A tyrosine near one end of a helical face, offering both a ring to lean on and a hydroxyl to hydrogen-bond with, marks this site on a four helix bundle protein from Omnitrophica bacterium. The binder is a nanobody, and numbering runs sequentially along each chain. All structures here are computer models, and all binding outcomes are predictions drawn from them.

Target sequence: MQEASYKKLIAYQKSFDLVKRVYKLTGSFPKAELYGIVSQIRRASVSVPINIAEGYMRGTKEYRQFLKIALGSSAEVETLLCLSKELNFVSSLEYEKIYGINLEVIDHIHK

Starting nanobody: EVQLVESGGGLVQAGGSLRLSCVASGINISDNLMAWYRQPPGNERDWVATILFEFSRYADSVKGRFTVSRDNAKNTLYLQMNSLEPEDTATYYCWDGNNNIWGQGTLVTVSS

Modelled complex:
């Protein structure tokens, strides 16, 4: 595919959307969790687009390595979302929306 | 129309400090993934630092000495460079990862 670099960054764009949604979601979490689950899920979500961009900018040899890190971070987001649902910090409806977006990110990284 | 303009480069002695600025116009960089890169004379462009929201990452060679930050009210990205070494000599570029836009660069020369 010889499309502009913008289209090569589709996984990045989806991961950036994920970060914004995680920040909005965790804004309503208990303040006691500010340095707990809120900090952890935000860190994991931000790691996804950062590693995608890093891999893109470092070139072909290192791209797969950074994408593996991004996939690990997406798995961490999934786990923390599931925990947030079990602790009743997020509704089932909100959980399913963000869970679906995280799956889209994982799918685009594999492409 | 859309520009990133770096400034603040110059000649500084080893051990000194500089603060680089990258002013954005035509776009809002407040929530964008922003980065600094540098190109030493005769060499490839190297990654220096990245910032997204409150999180930042640094190349090992600058960790502990450089700090990336931004001022959303001024639509400006900063790079604070402390304990400068001659190997930090390079043209420094600002990058907006969301729009894939580069600035023109600002030259930093660190003398021994």
């Amino acid at each position: 595919m010889q499309e502009a670099s913008y289209k090569k960054l589709i996984a990045y764009q989806k991961s950036f959307d994920l970060v914004k949604r995680v920040y909005k979601l965790t804004g309503s979490f208990p303040k006691a969790e500010l340095y707990g689950i809120v900090s952890q899920i935000r860190r994991a979500s931000v790691s996804v687009p950062i590693n995608i961009a890093e891999g893109y900018m470092r070139g072909t040899k290192e791209y797969r390595q950074f994408l593996k890190i991004a996939l690990g971070s997406s798995a961490e987001v999934e786990t923390l979302l599931c925990l947030s649902k079990e602790l009743n910090f997020v509704s089932s409806l909100e959980y399913e929306k963000i869970y679906g977006i995280n799956l889209e990110v994982i799918d685009h990284i594999h492409k | 129309e859309v520009q990133l303009v770096e400034s603040g480069g110059g000649l500084v002695q080893a051990g000194g400090s500089l603060r680089l600025s990258c002013v954005a116009s035509g776009i809002n960089i407040s929530d964008n993934l922003m980065a600094w890169y540098r190109q030493p004379p005769g060499n490839e462009r190297d990654w220096v630092a990245t910032i997204l929201f409150e999180f930042s990452r640094y190349a090992d060679s600058v960790k502990g000495r450089f700090t990336v930050s931004r001022d959303n009210a001024k639509n400006t990205l900063y790079l604070q460079m402390n304990s400068l070494e001659p190997e930090d000599t390079a043209t420094y570029y600002c990058w907006d990862g969301n729009n894939n836009i580069w600035g023109q660069g600002t030259l930093v020369t660190v003398s021994s």

That tyrosine is the target's Y23, which meets the binder's CDR2. CDR1 lies near the target's Y12, while CDR3 and the framework reach its M57. The starting design is the initial running best.

The first mutant changes R to E at position 57 in CDR2, where the arginine rests against the target's I50. Note on this change: predicted binding stays put. The glutamate keeps that contact and hydrogen-bonds to the target's S47, while the binder's Y37 gains a hydrogen bond to the target's E54. These bonds bring no evident advantage, and the arginine stays.

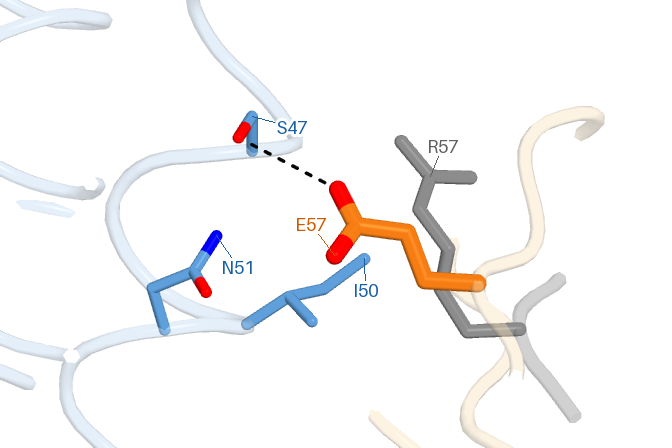
R to E at position 57 near S47, I50 and N51, with the old side chain gray, the new one orange and target residues blue. Each close-up shows one of several predicted models, with close polar atoms joined by dashes; the text goes by what most predictions agree on, which may be fewer bonds.

Next come E to D at position 54 and F to P at position 55. The glutamate touches and hydrogen-bonds to the target's Y23, and the phenylalanine lies across its R42, R43 and V46. So, this mutant versus the running best: it is predicted to bind more weakly. No reliable pose emerges. Aspartate has less reach and proline lacks the aromatic face, so either could be responsible.

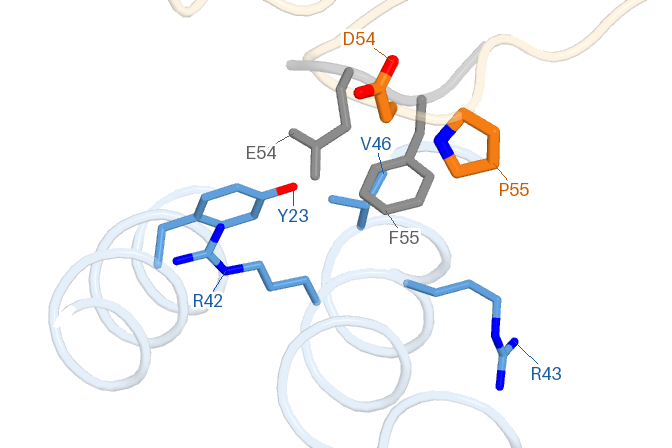
E to D at position 54 and F to P at position 55, laid onto the earlier pose beside the target's Y23, R42, R43 and V46.

Another mutant combines N to Q at position 32, which grazes the target's F16, with F to R at position 53, which sits on its V19 and Y23. As the modelling has it, the pair is a loss for binding. The binder's placement becomes uncertain. A charge on that nonpolar patch is a plausible cause, but the changes are not tested separately.

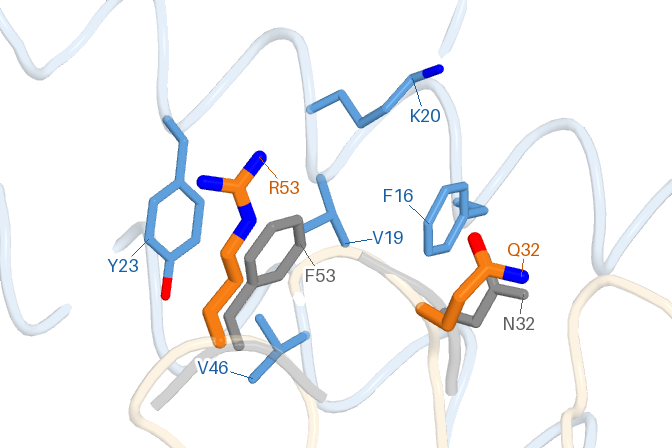
N to Q at position 32 and F to R at position 53, with the target's F16, V19, K20, Y23 and V46.

In CDR3, W to M at position 95 replaces a ring that covers the target's A53 and M57. Relative to the running best, this is predicted to be detrimental to binding. The model settles on no clear arrangement, perhaps because a thin, flexible chain cannot fill the space of a broad indole.

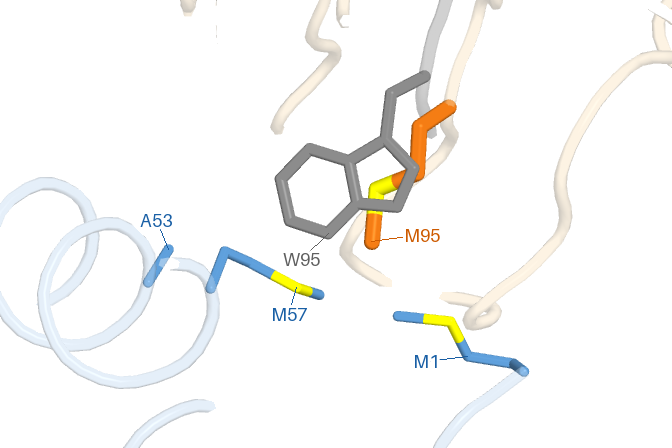
W to M at position 95, near the target's A53 and M57.

F to I at position 53 alters the residue lying against the target's V19 and Y23. Evaluated computationally, the change hurts binding. The pose is left in doubt. Isoleucine is still hydrophobic, so its shorter reach or its branch next to the backbone may be the trouble.

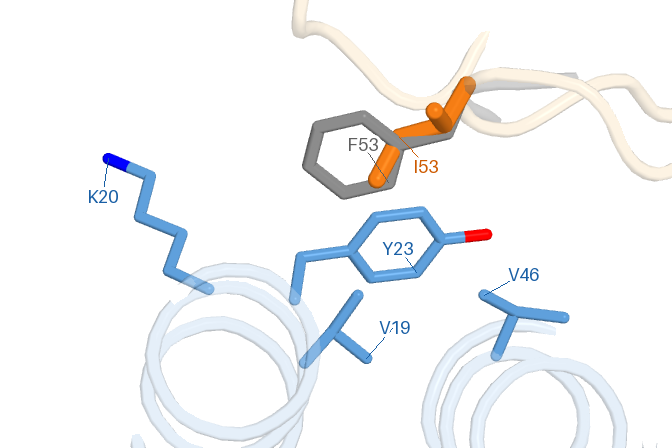
F to I at position 53, among the target's V19, K20, Y23 and V46.

In CDR1, L to P at position 33 swaps a leucine nestled among the target's Y12, I50 and A53. Introduced into the binder, it compromises the predicted affinity. No dependable complex results. Proline probably reaches too little of this surface and may also distort the backbone.

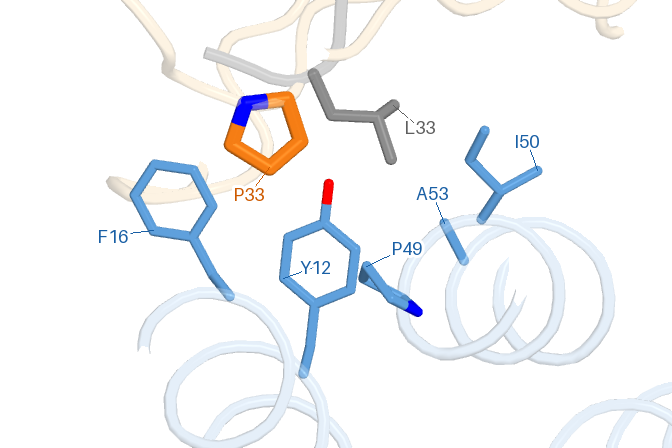
L to P at position 33, with the target's Y12, F16, P49, I50 and A53.

L to R at position 52 involves a CDR2 leucine that contacts the target's F16, V46 and I50. Note on this change: predicted binding goes down. The model cannot place the binder with confidence, likely because burying a charge among these greasy side chains is costly.

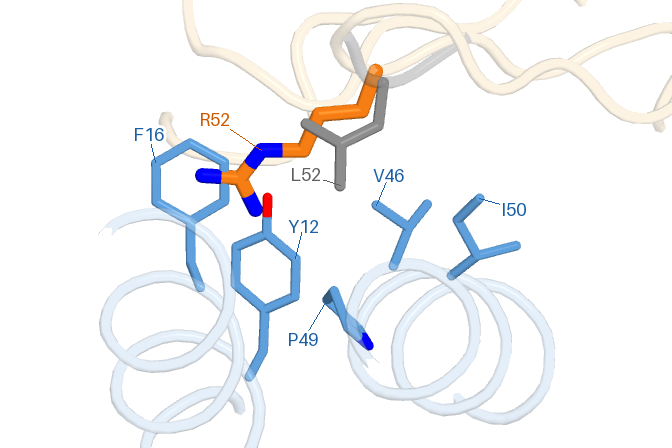
L to R at position 52, laid onto the earlier pose near the target's F16, V46 and I50.

L to M at position 33 returns to the leucine beside the target's Y12, I50 and A53. Against the running best, this mutant is expected to bind tighter. Methionine retains Y12 and I50 and trades A53 for F16. A longer, pliable nonpolar chain seems to fit between the aromatic rings, and the change is carried forward.

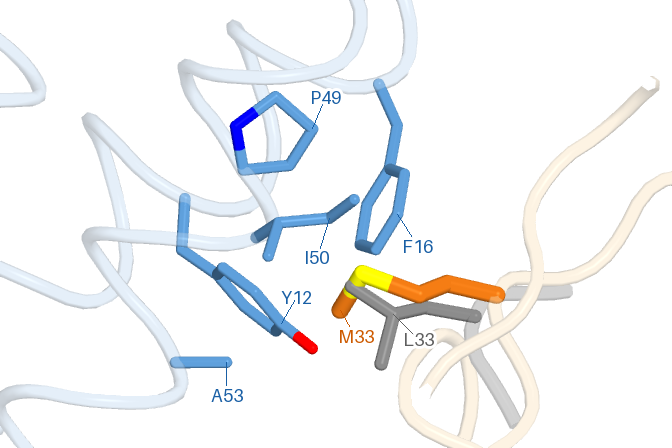
L to M at position 33, with the target's Y12, F16, P49, I50 and A53.

N to F at position 100 replaces a CDR3 asparagine that only brushes the target's M1. By prediction, this is a gain for binding. The new ring settles against the target's Y12, probably burying more surface at the edge of the interface. It joins the running best.

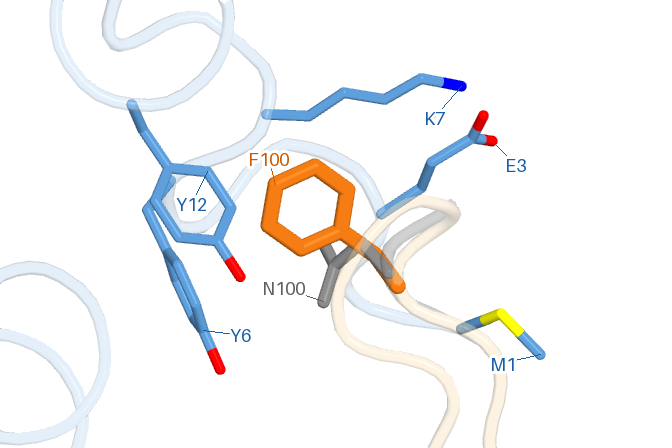
N to F at position 100, near the target's M1, Y6 and Y12.

The next mutant pairs F to M at position 53, over the target's V19 and Y23, with R to E at position 57, over its I50. Together they are likely beneficial for binding, according to the model. Methionine keeps the old contacts and adds the target's V46. Glutamate stays on I50 and hydrogen-bonds to the target's S47 and N51, and the binder's L52 picks up contact with F16. The glutamate alone was neutral in an earlier background, but methionine is never tested alone, so the credit belongs to the pair. Both are kept.

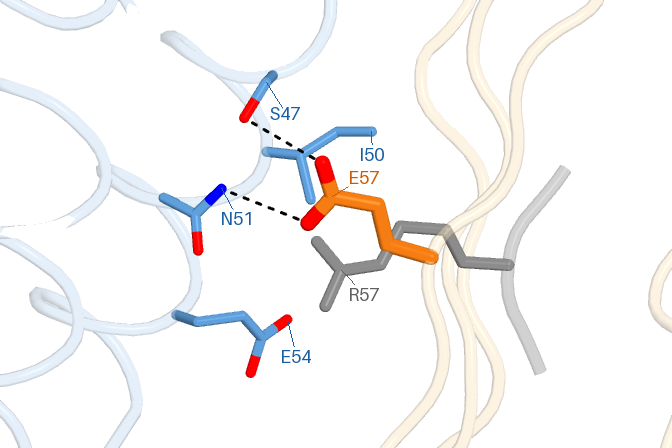
R to E at position 57, with the target's S47, I50, N51 and E54.

F to P at position 55, now on its own, replaces the ring spanning the target's R42, R43 and V46. In the computed evaluation, it hurts binding badly. No trustworthy pose remains. The ring presumably shields the valine and the arginines' hydrocarbon stems, which proline could hardly do, and the loop may bend as well.

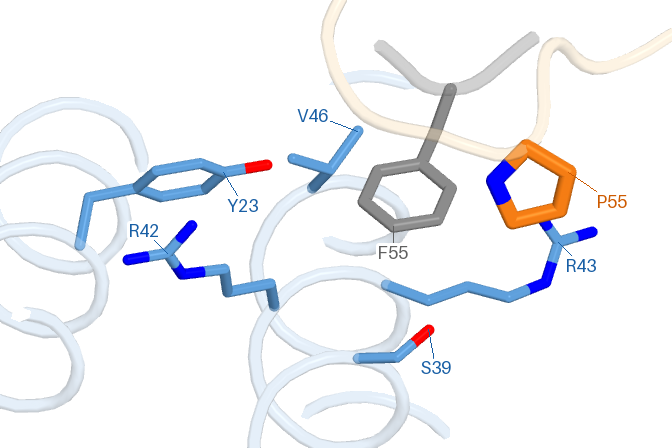
F to P at position 55, laid onto the earlier pose near the target's R42, R43 and V46.

M to L at position 53 exchanges the methionine touching the target's V19, Y23 and V46. With it, predicted affinity is roughly conserved. Leucine holds only Y23, and the binder's L52 loses F16, which suggests that the lost contacts matter little. Methionine stays in the running best.

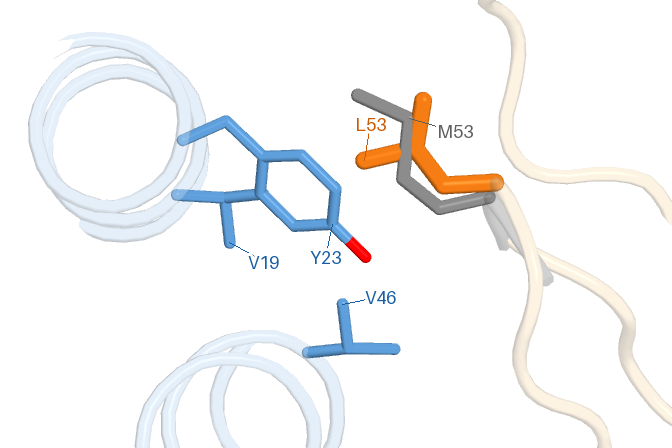
M to L at position 53, with the target's V19, Y23 and V46.

M to I at position 34 concerns a CDR1 residue with no steady contact on the target. Note on this change: predicted binding goes up. Isoleucine makes no steady contact either, and the binder's L52 loses its contact with the target's F16. The contacts do not explain the gain, though firmer packing within the nanobody is possible. The change is kept.

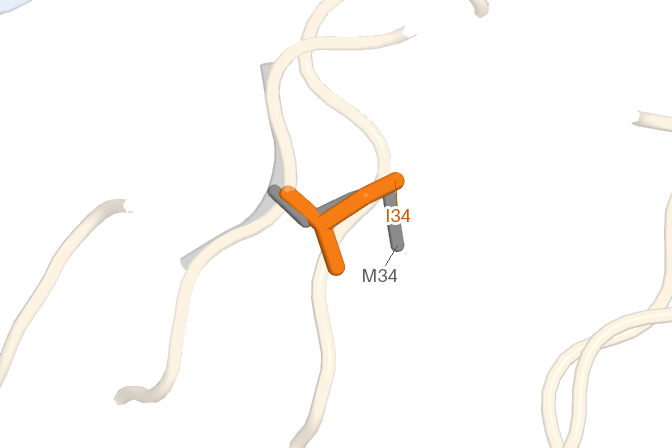
M to I at position 34, with no target residue close enough to be drawn.

N to I at position 98 alters a CDR3 asparagine that hydrogen-bonded to the target's Y12 at the start and now leans on its F16. Compared with the running best, the mutant is modelled as binding more weakly. Isoleucine also touches F16, so contacts leave the loss unexplained. The polar amide may help shape the loop.

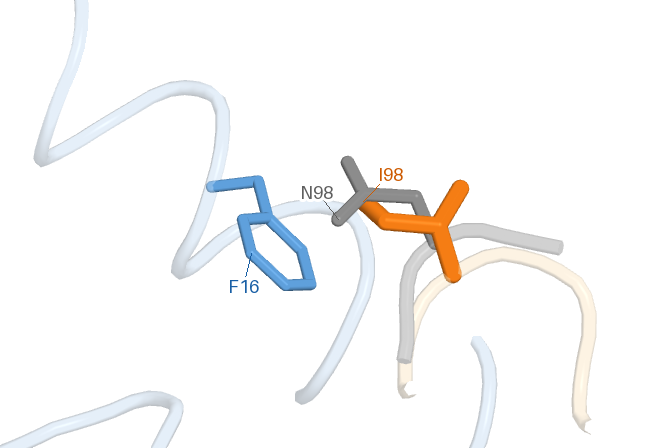
N to I at position 98, beside the target's F16.

E to R at position 54 replaces the glutamate that rests on and hydrogen-bonds to the target's Y23. On the model's reading, this is a large loss for binding. The pose becomes unreliable. Arginine cannot accept a hydrogen bond through its side chain as glutamate does, and it may be repelled by the target's R42.

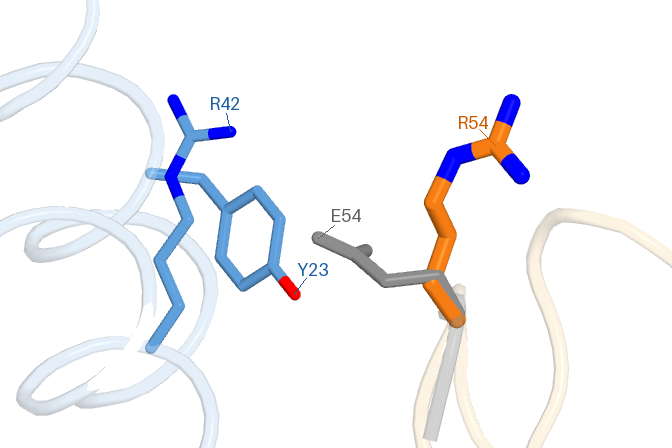
E to R at position 54, laid onto the earlier pose with the target's Y23 and R42.

M to P at position 53 swaps the methionine, which now contacts the target's Y23 and V46. This is predicted to be strongly detrimental to binding. No convincing arrangement is found. Like isoleucine, proline carries its bulk near the backbone, whereas phenylalanine, methionine and leucine can extend toward the tyrosine, which may explain the pattern.

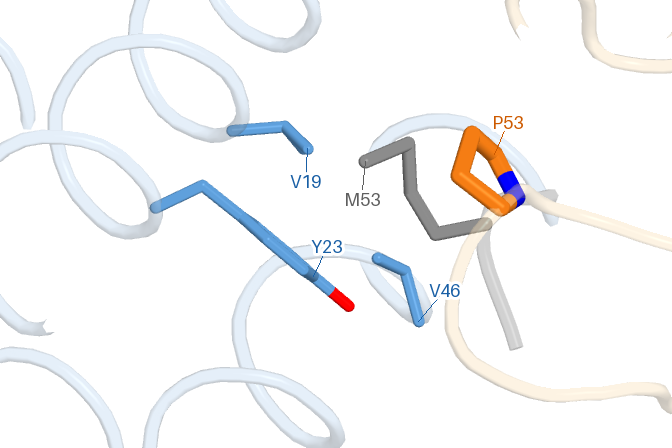
M to P at position 53, laid onto the earlier pose with the target's V19, Y23 and V46.

N to A at position 98 again changes the asparagine against the target's F16. Assessed in the model, it hurts binding. Alanine only skims the target's Y12 and F16, although the binder's W95 gains contact with its M57. Since larger and smaller nonpolar replacements both fare worse, asparagine's polarity or shape probably matters.

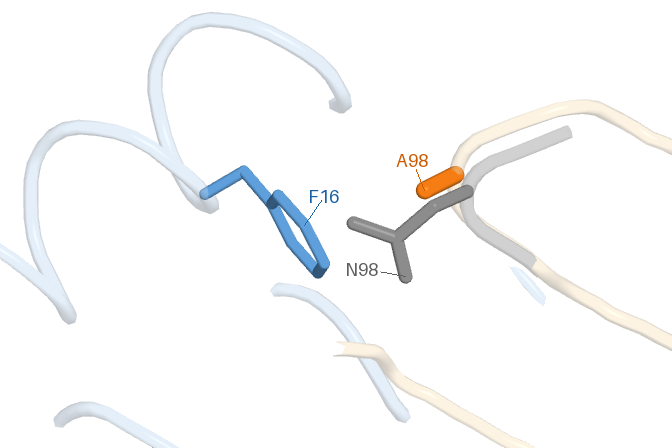
N to A at position 98, beside the target's F16.

The best design overall carries L to M at position 33, M to I at position 34, F to M at position 53, R to E at position 57 and N to F at position 100. It has a confidently modelled interface and is predicted to bind far better than the start.

Final nanobody: EVQLVESGGGLVQAGGSLRLSCVASGINISDNMIAWYRQPPGNERDWVATILMEFSEYADSVKGRFTVSRDNAKNTLYLQMNSLEPEDTATYYCWDGNNFIWGQGTLVTVSS

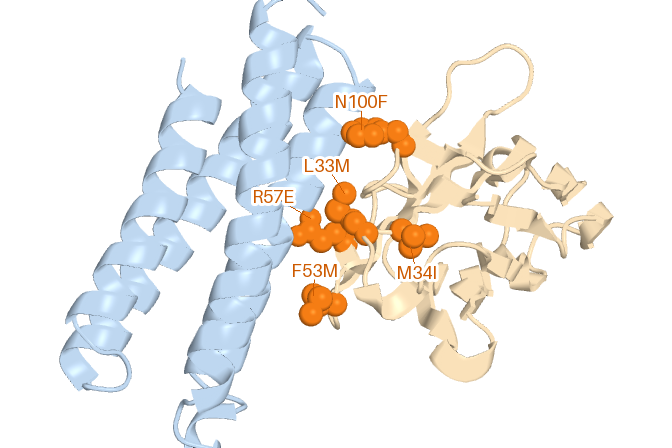
The final complex, with the target pale blue, the binder pale orange and side chains that differ from the start as orange spheres.

The predictions favor nonpolar cover across this helical face. On the binder, that means methionine at 33 against the target's Y12, F16, P49 and I50, leucine at 52 on V46, methionine or leucine at 53 on Y23, and isoleucine at 34 away from the interface. They favor aromatic rings at 55 over the target's R42, R43 and V46, at 95 over A53, and at 100 against L9 and Y12.

Among the binder's polar residues, they favor glutamate at 54 for the target's Y23 and asparagine at 98 beside F16, with glutamate at 57 a good match for S47 and N51, though neutral alone. The unchanged framework completes the modelled interface, with Y37, W47 and W102 around the target's E54, M57 and F66, and D46 in a salt bridge with its R58. The predictions argue against proline at binder positions 33, 53 and 55, arginine at 52, 54 and possibly 53, isoleucine at 53, methionine at 95, and isoleucine or alanine at 98.